Biochemist: One tryptophan stands out in the site on this target, a glyoxalase/fosfomycin resistance/dioxygenase domain-containing protein from Pedobacter. It lies in a strand, with greasy residues and an acidic one close by. The binder is a nanobody, numbered here sequentially along its chain.
Target sequence: MSNVIRYASVYIQNETESISFYTQYLKFTFCENVKLGVDEEWWILRKDERAETGIILIKLSTKALSKSTLILHTHDCILAYCRLREAGATELSTPLYSSLGLSFSFYDPNGNKIMLLEERKYNDLEI
Starting binder: DVQLVESGGGLVQAGGSLGLSCAASGTIFRYYTMGWYRQAPGKQREMVATSNSKGITFYADSAKGRFTISRDNAKNTVYLQMNSLKPEDTAVYYCNYSDSDDDDGFAYYWGQGTQVTVSS

Folding the sequences together gives this model.
Amino acid sequence: MSNVIRYASVYIQNETESISFYTQYLKFTFCENVKLGVDEEWWILRKDERAETGIILIKLSTKALSKSTLILHTHDCILAYCRLREAGATELSTPLYSSLGLSFSFYDPNGNKIMLLEERKYNDLEI
Amino acid sequence: DVQLVESGGGLVQAGGSLGLSCAASGTIFRYYTMGWYRQAPGKQREMVATSNSKGITFYADSAKGRFTISRDNAKNTVYLQMNSLKPEDTAVYYCNYSDSDDDDGFAYYWGQGTQVTVSS
Repeated sequence: MSNVIRYASVYIQNETESISFYTQYLKFTFCENVKLGVDEEWWILRKDERAETGIILIKLSTKALSKSTLILHTHDCILAYCRLREAGATELSTPLYSSLGLSFSFYDPNGNKIMLLEERKYNDLEI
Repeated sequence: DVQLVESGGGLVQAGGSLGLSCAASGTIFRYYTMGWYRQAPGKQREMVATSNSKGITFYADSAKGRFTISRDNAKNTVYLQMNSLKPEDTAVYYCNYSDSDDDDGFAYYWGQGTQVTVSS
């Protein structure tokens, strides 16, 4: 038996606004709503119905102030950057290269940071 | 590429009903989401309802209990039945299609929109 990451989670204040963000800009789809008693509610998003991983949007009955960073894979960071700008996404950071690869970030409506990362290929490290 | 054709908008009195439809054509992936968004004058576009290819739905609070999204996968068509319409439902309604087959995962396909006007 091995442990794998199944879901990443972020806190949200409004489910309609948050689901709209993750579907519109990141092409997640809504899959399930789960109520965990009176204090916590989940909206589960995946890329499609087959996906084994995804994102859980968590709404708490008490106001949650913690912010998270999600790091998502992209095959083409520059294209993703351009397409998000064309779609109207704001506060996009400039794409920058690091030891992990090429990435940029922007924010969801709740202040959670979304980083899109095009990982460095092994051959890109040869000097 | 995907093309979207909306229909069914119009003028209706408060308390009335309208049905919208949107047909997707072109290169349709097996697993896709379609939905409805709306934009009133001076406001941002907002989600109304979505349906994935298995028919799992999400409704915005403003739509719950009054609007019903449904889909016909054989025709790649999504419908929005709007009941108990209010003047604040007046907007251009846009159909949306997205799927997971896109390498970059960020392109949406949008219809041109259909006007819904609800008079008091």
What meets that tryptophan?

Structural biologist: The target's W43 packs against the binder's F58, in CDR2, which also covers the target's E15, T16, I19 and F30. Across the site, the binder's F106, in CDR3, sits on the target's L26, A80, L84 and L116. Between and around these lie charged target residues: K27, D48, E49, R50 and R83. All of this comes from computation: both the poses and the shifts in binding are a model's predictions, not observations.

Biochemist: Take the first variant, N52P in CDR2 with F106R in CDR3. What happens?

Structural biologist: The predicted effect is strongly negative, so the starting design remains the current lead. N52 only grazes the target's T29, F30 and C31, and P52 has no lasting contact. F106 gives up its greasy neighbours, while R106 forms salt bridges with the target's D76 and E118 in a shifted pose. Those new charge pairs probably don't repay the lost hydrophobic packing, though the two substitutions aren't separated.

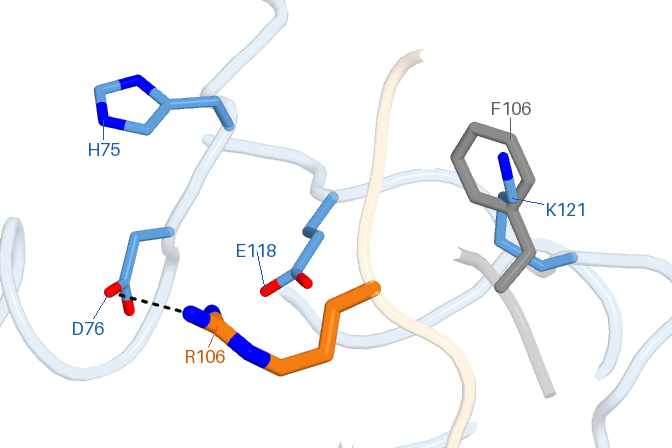
F106R, with the old side chain in gray, the new one in orange and the target's H75, D76, E118 and K121 in blue; the old binder is laid onto the new pose. Throughout, dashed lines are the polar contacts of just the one model drawn; some don't hold up in repeat predictions, and the text doesn't count them.

Biochemist: Next, K54R and F58I, both in CDR2. How does that pair do?

Structural biologist: The modelled interaction gets much weaker, and neither substitution is kept. In the lead, K54 rests on the target's E49, and F58 fills the patch around W43. The variant has no reliable pose, so its new contacts can't be read. Isoleucine is greasy but smaller than phenylalanine and not aromatic, which may leave that patch poorly filled; K54R could also contribute.

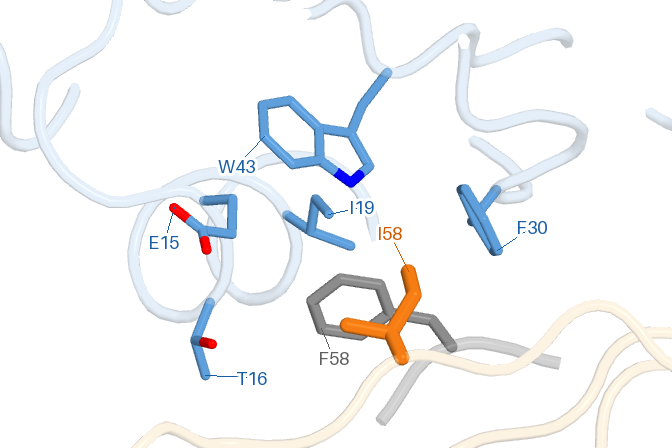
F58I beside the target's E15, T16, I19, F30 and W43.

Biochemist: Now a single substitution in CDR1, Y31E. What is its effect?

Structural biologist: Strongly negative, by prediction, and here Y31E alone is responsible. The lead stays unchanged. Y31 packs on the target's D48 and R50, but the model gives no dependable placement for E31. A likely factor is repulsion between the new acid and the target's D48 and E49, even with R50 nearby.

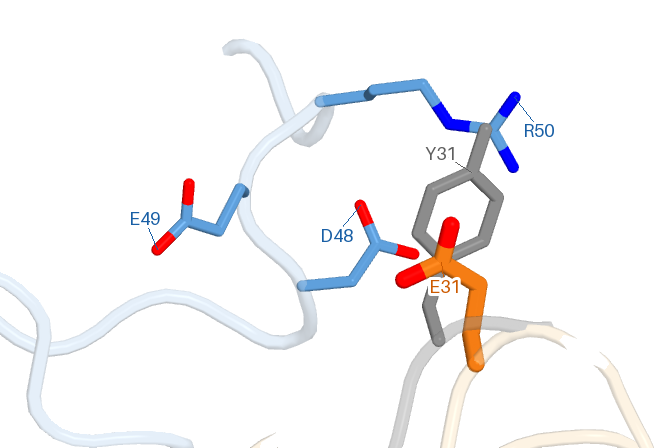
Y31E beside the target's D48, E49 and R50.

Biochemist: What about F58Y in CDR2 together with D103Y in CDR3?

Structural biologist: That variant is predicted to bind far less well than the current lead, which carries on as it was. F58 has its broad greasy contact, and D103 touches the target's H75. Neither new tyrosine can be placed with confidence. At position 58, the added hydroxyl may sit badly among greasy residues, but D103Y could share the blame.

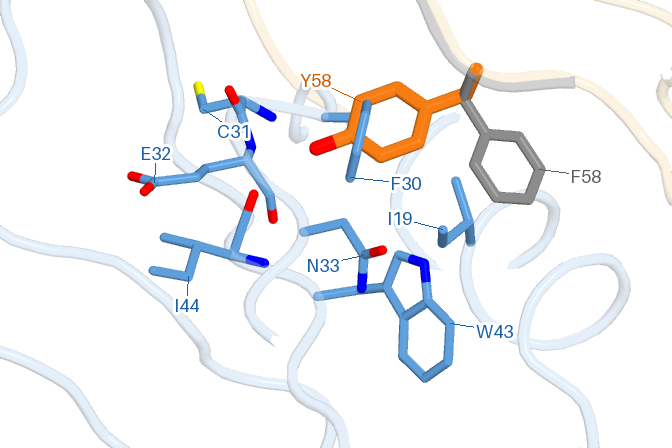
F58Y near the target's I19, F30, C31, E32, N33, W43 and I44, with the variant laid onto the earlier design's pose.

Biochemist: Then G105I, alone, in CDR3. Does the larger side chain matter?

Structural biologist: Its predicted effect is positive, and G105I joins the current lead. The direct contacts don't explain this well: G105 brushes the target's Y25, L26, K27 and K47, while I105 brushes only K27. The visible gains are at the binder's Y108, which now packs on the target's Y25 and A87 and hydrogen-bonds to the backbone of Y25. Isoleucine may favor a helpful loop shape, but that is only an inference.

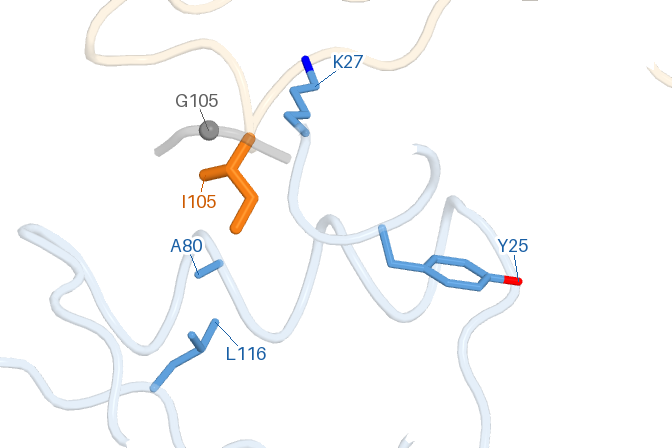
G105I beside the target's Y25, K27, A80 and L116.

Biochemist: Three substitutions come next: R30S and Y31P in CDR1, and S98Y in CDR3. What do they do together?

Structural biologist: Together they make the modelled interaction stronger, and all three are carried forward. S30 just grazes the target's R50, where R30 had no steady contact. P31 keeps the packing on the target's D48 and R50 but loses E49. The clearest gain is Y98, which packs on the target's K27 and F28 and hydrogen-bonds to the backbone of F28; S98 only skims K27. Y108 loses its recent contacts with Y25 and A87. Tyrosine's larger, aromatic surface plausibly helps at 98, but the credit can't be divided.

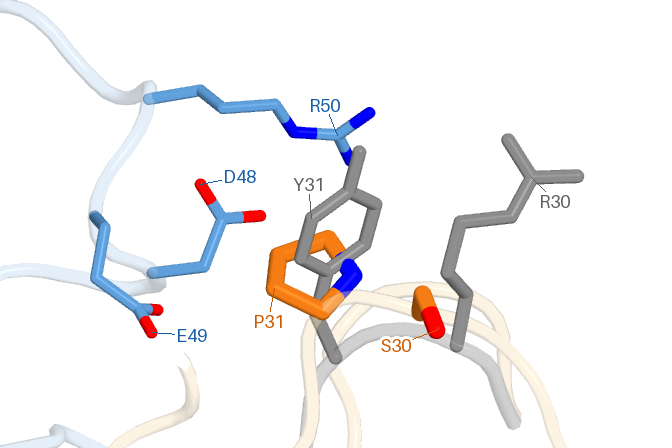
Y31P and R30S beside the target's D48, E49 and R50.

Biochemist: From that lead, consider P31Y in CDR1 with I105P and Y108F in CDR3.

Structural biologist: The predicted effect is strongly negative, and none of the three is adopted. Y31 keeps the target's R50 but loses D48. I105 was packing on the target's A80 and L84, whereas P105 merely brushes K27. F108 stays on Q24 and swaps T23 for K27. A few contacts appear elsewhere, including one from the binder's D61 to the target's T16, yet they don't offset the decline. Losing the greasy contact at 105 is one plausible reason among three changes.

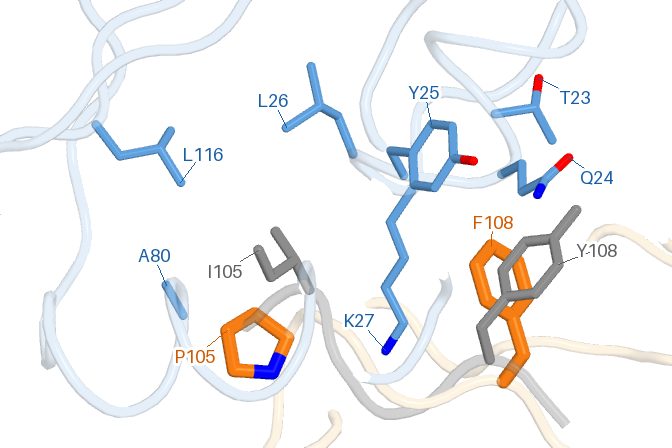
I105P and Y108F beside the target's T23, Q24, Y25, L26, K27, A80 and L116.

Biochemist: How does T57A, a lone substitution in CDR2, compare?

Structural biologist: It leaves the prediction essentially unchanged, and the lead stays as it is. Both T57 and A57 only skim the target's F30. Y108 gains hydrogen bonds to the backbone of the target's T23, Q24 and K27, but without a clear overall benefit. With so little contact at 57, a smaller side chain plausibly costs nothing.

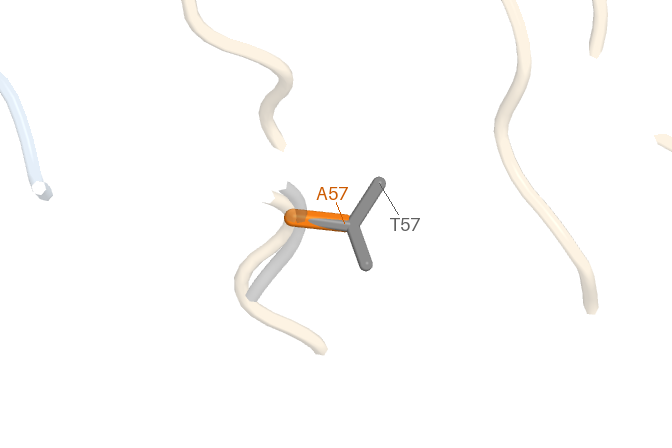
T57A, with no target residue close enough to be drawn.

Biochemist: And T57A again, now with A107V in CDR3?

Structural biologist: This pair has a positive predicted effect, and both substitutions enter the lead. Because T57A alone is neutral, the gain seems to depend on A107V. Yet V107 itself only grazes the target's K27 and R83. Nearby, I105 gains packing on the target's H75 and D76, and the binder's D61 hydrogen-bonds to T16, while S100 and F106 lose some contacts. The bulkier valine may help to settle the loop, though the contacts don't prove it.

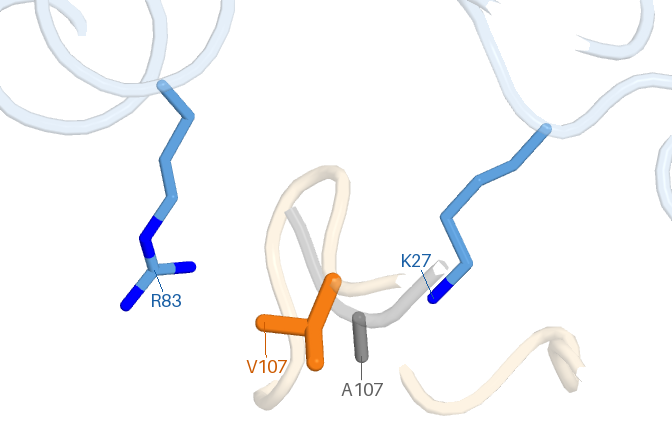
A107V beside the target's K27 and R83.

Biochemist: Now I105G with Y108Q, both in CDR3. What changes?

Structural biologist: The modelled interaction gets weaker, and the current lead is retained. I105 packs on the target's H75, D76, L79 and A80, with its own backbone hydrogen-bonded to R83; G105 has no steady contact at all. Y108's side chain hydrogen-bonds to the backbone of the target's residues T23 to K27, and Q108 keeps only the bonds to T23 and Q24, plus packing on K27. Glycine has no side chain to replace isoleucine's packing, a probable part of the loss alongside Y108Q.

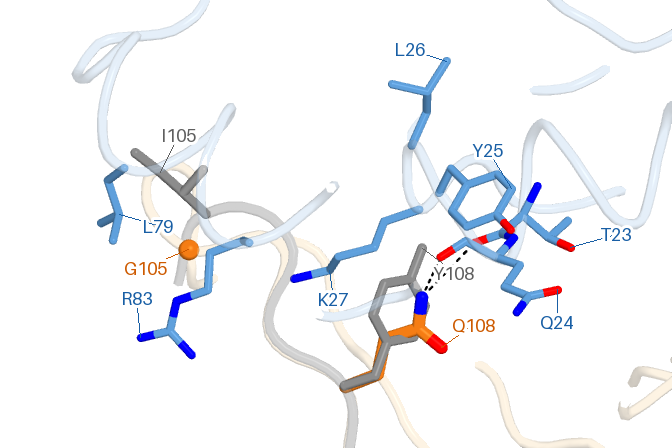
Y108Q and I105G beside the target's T23, Q24, Y25, L26, K27, L79 and R83.

Biochemist: What of P31A, N52G and F106Y, spread over all three CDRs?

Structural biologist: Their combined effect is predicted to be negative, so none goes forward. A31 keeps only the target's D48, losing E49 and R50. N52 had been packing on the target's T29 and E49 and hydrogen-bonding to the backbone of F30; G52 just skims T29 and E49. Y106 gains a hydrogen bond to the target's T74 but leaves L26, L84 and L116. Smaller side chains at 31 and 52 and a more polar one at 106 could each contribute.

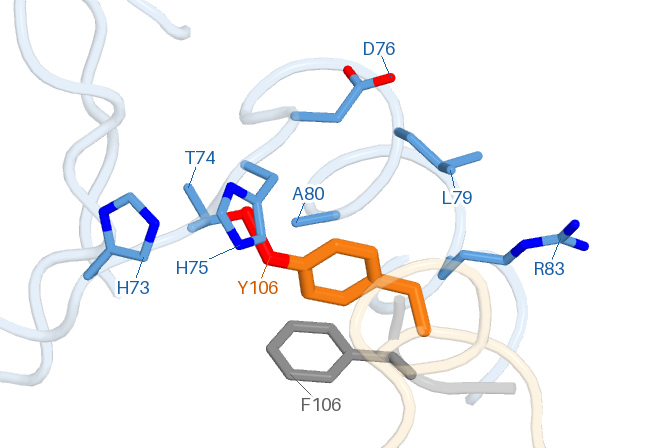
F106Y beside the target's H73, T74, H75, D76, L79, A80 and R83.

Biochemist: Next come F58D in CDR2, and D103N and Y108F in CDR3.

Structural biologist: The predicted loss is large, and the lead doesn't change. No trustworthy pose emerges, so only the old contacts are known: F58 around the target's W43, D103 grazing H75, and Y108 along T23 to K27. Putting an acid in the greasy patch, close to the target's E15, is a likely problem, but the other two substitutions can't be cleared.

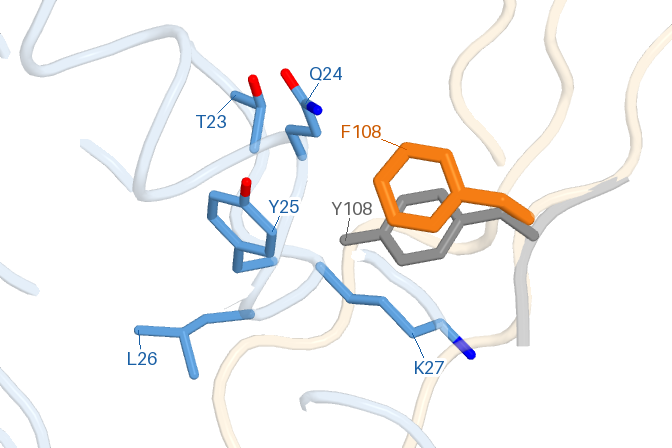
Y108F near the target's T23, Q24, Y25, L26 and K27, with the variant laid onto the earlier design's pose.

Biochemist: And F58W in CDR2 with V107I and Y108F in CDR3?

Structural biologist: Again the modelled interaction becomes much weaker, and all three are left out. W58 still packs on the target's T16, I19 and F30 but loses E15 and W43. I107 grazes the same residues as V107. F108 keeps its packing on T23, Q24 and K27 but, lacking a hydroxyl, loses the side-chain hydrogen bonds. The binder's D61 also lets go of T16. Tryptophan's extra bulk may not suit the patch, with the loss at 108 adding to the cost.

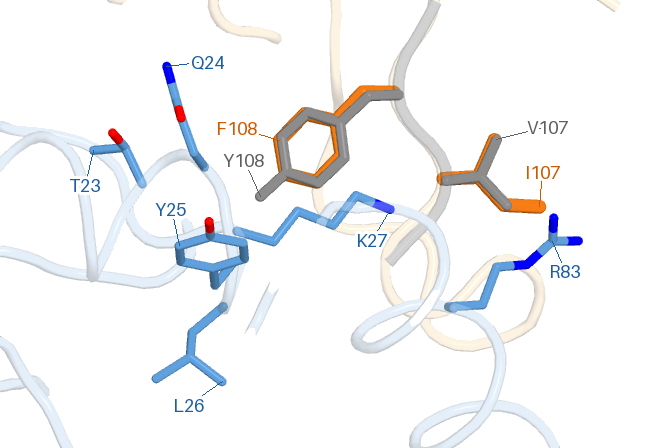
Y108F and V107I beside the target's T23, Q24, Y25, L26, K27 and R83.

Biochemist: Consider I56S in CDR2 with I105L and Y108D in CDR3.

Structural biologist: The prediction barely moves, and the existing lead is kept. S56 trades packing on the target's F30 and C31 for a hydrogen bond to the backbone of C31. L105 keeps packing on H75 and the backbone bond to R83, but loses D76, L79 and A80. D108 gives up Y108's many contacts for a salt bridge with the target's K27. That opposite-charge pairing may offset some losses, so tyrosine isn't the only workable choice at 108.

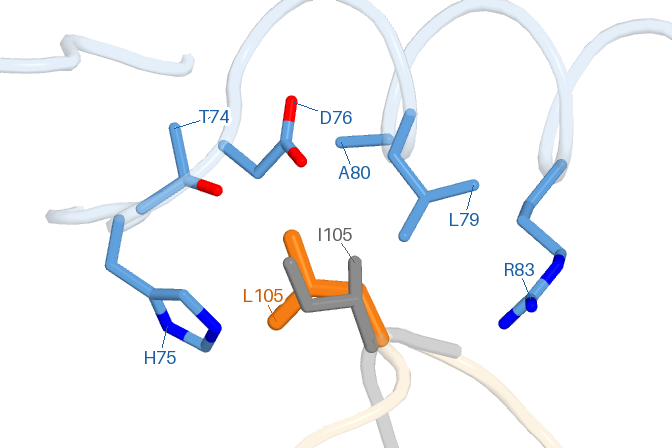
I105L beside the target's T74, H75, D76, L79, A80 and R83.

Biochemist: Last, F58Y in CDR2 with F106R and Y108L in CDR3?

Structural biologist: A strongly negative effect is predicted, and nothing is carried forward. There is no reliable pose to show what replaces the old contacts. Two greasy anchors, F58 and F106, become more polar or charged, while Y108L removes a side chain able to hydrogen-bond. Any of these could hurt, and the variant doesn't tell them apart.

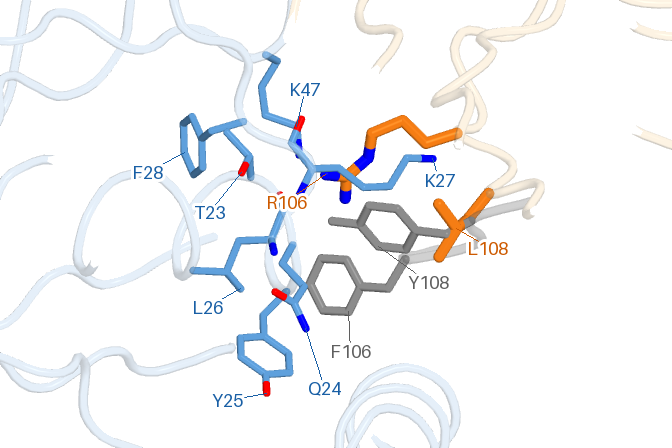
F106R and Y108L near the target's T23, Q24, Y25, L26, K27, F28 and K47, with the variant laid onto the earlier design's pose.

Biochemist: Which design finishes as the best, then?

Structural biologist: The one carrying R30S, Y31P, T57A, S98Y, G105I and A107V, with a large predicted improvement over the start.
Final binder: DVQLVESGGGLVQAGGSLGLSCAASGTIFSPYTMGWYRQAPGKQREMVATSNSKGIAFYADSAKGRFTISRDNAKNTVYLQMNSLKPEDTAVYYCNYYDSDDDDIFVYYWGQGTQVTVSS

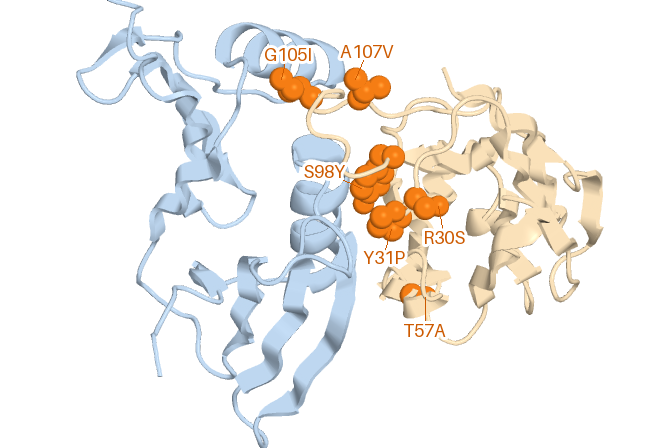
The whole final complex, with the target in pale blue, the binder in pale orange and the side chains that differ from the start as orange spheres.

Biochemist: What does this target want from a binder?

Structural biologist: The predictions favor two greasy, aromatic anchors. At 58, phenylalanine suits the patch around the target's W43; isoleucine, tyrosine, aspartate and tryptophan all appear in much weaker variants, though always with other substitutions. At 106, phenylalanine suits the target's L26, A80, L84 and L116; arginine and tyrosine both appear only in weaker combinations.

At 105, a greasy side chain looks best. Isoleucine helps on its own, leucine appears in a neutral combination, and glycine and proline appear in weaker ones. Valine at 107 seems useful despite its scant contact. Tyrosine at 98 is promising beside the target's K27 and F28, but its gain is shared with R30S and Y31P.

At 108, the model favors a side chain that can engage the target's K27 or the nearby backbone through polar contacts. Tyrosine does this, and aspartate is tolerated in one combination; phenylalanine and leucine appear only in much weaker ones. At 31, avoid glutamate near the target's D48 and E49, the clearest single warning here. Proline is the choice in the final design, while position 57 has room for a small residue.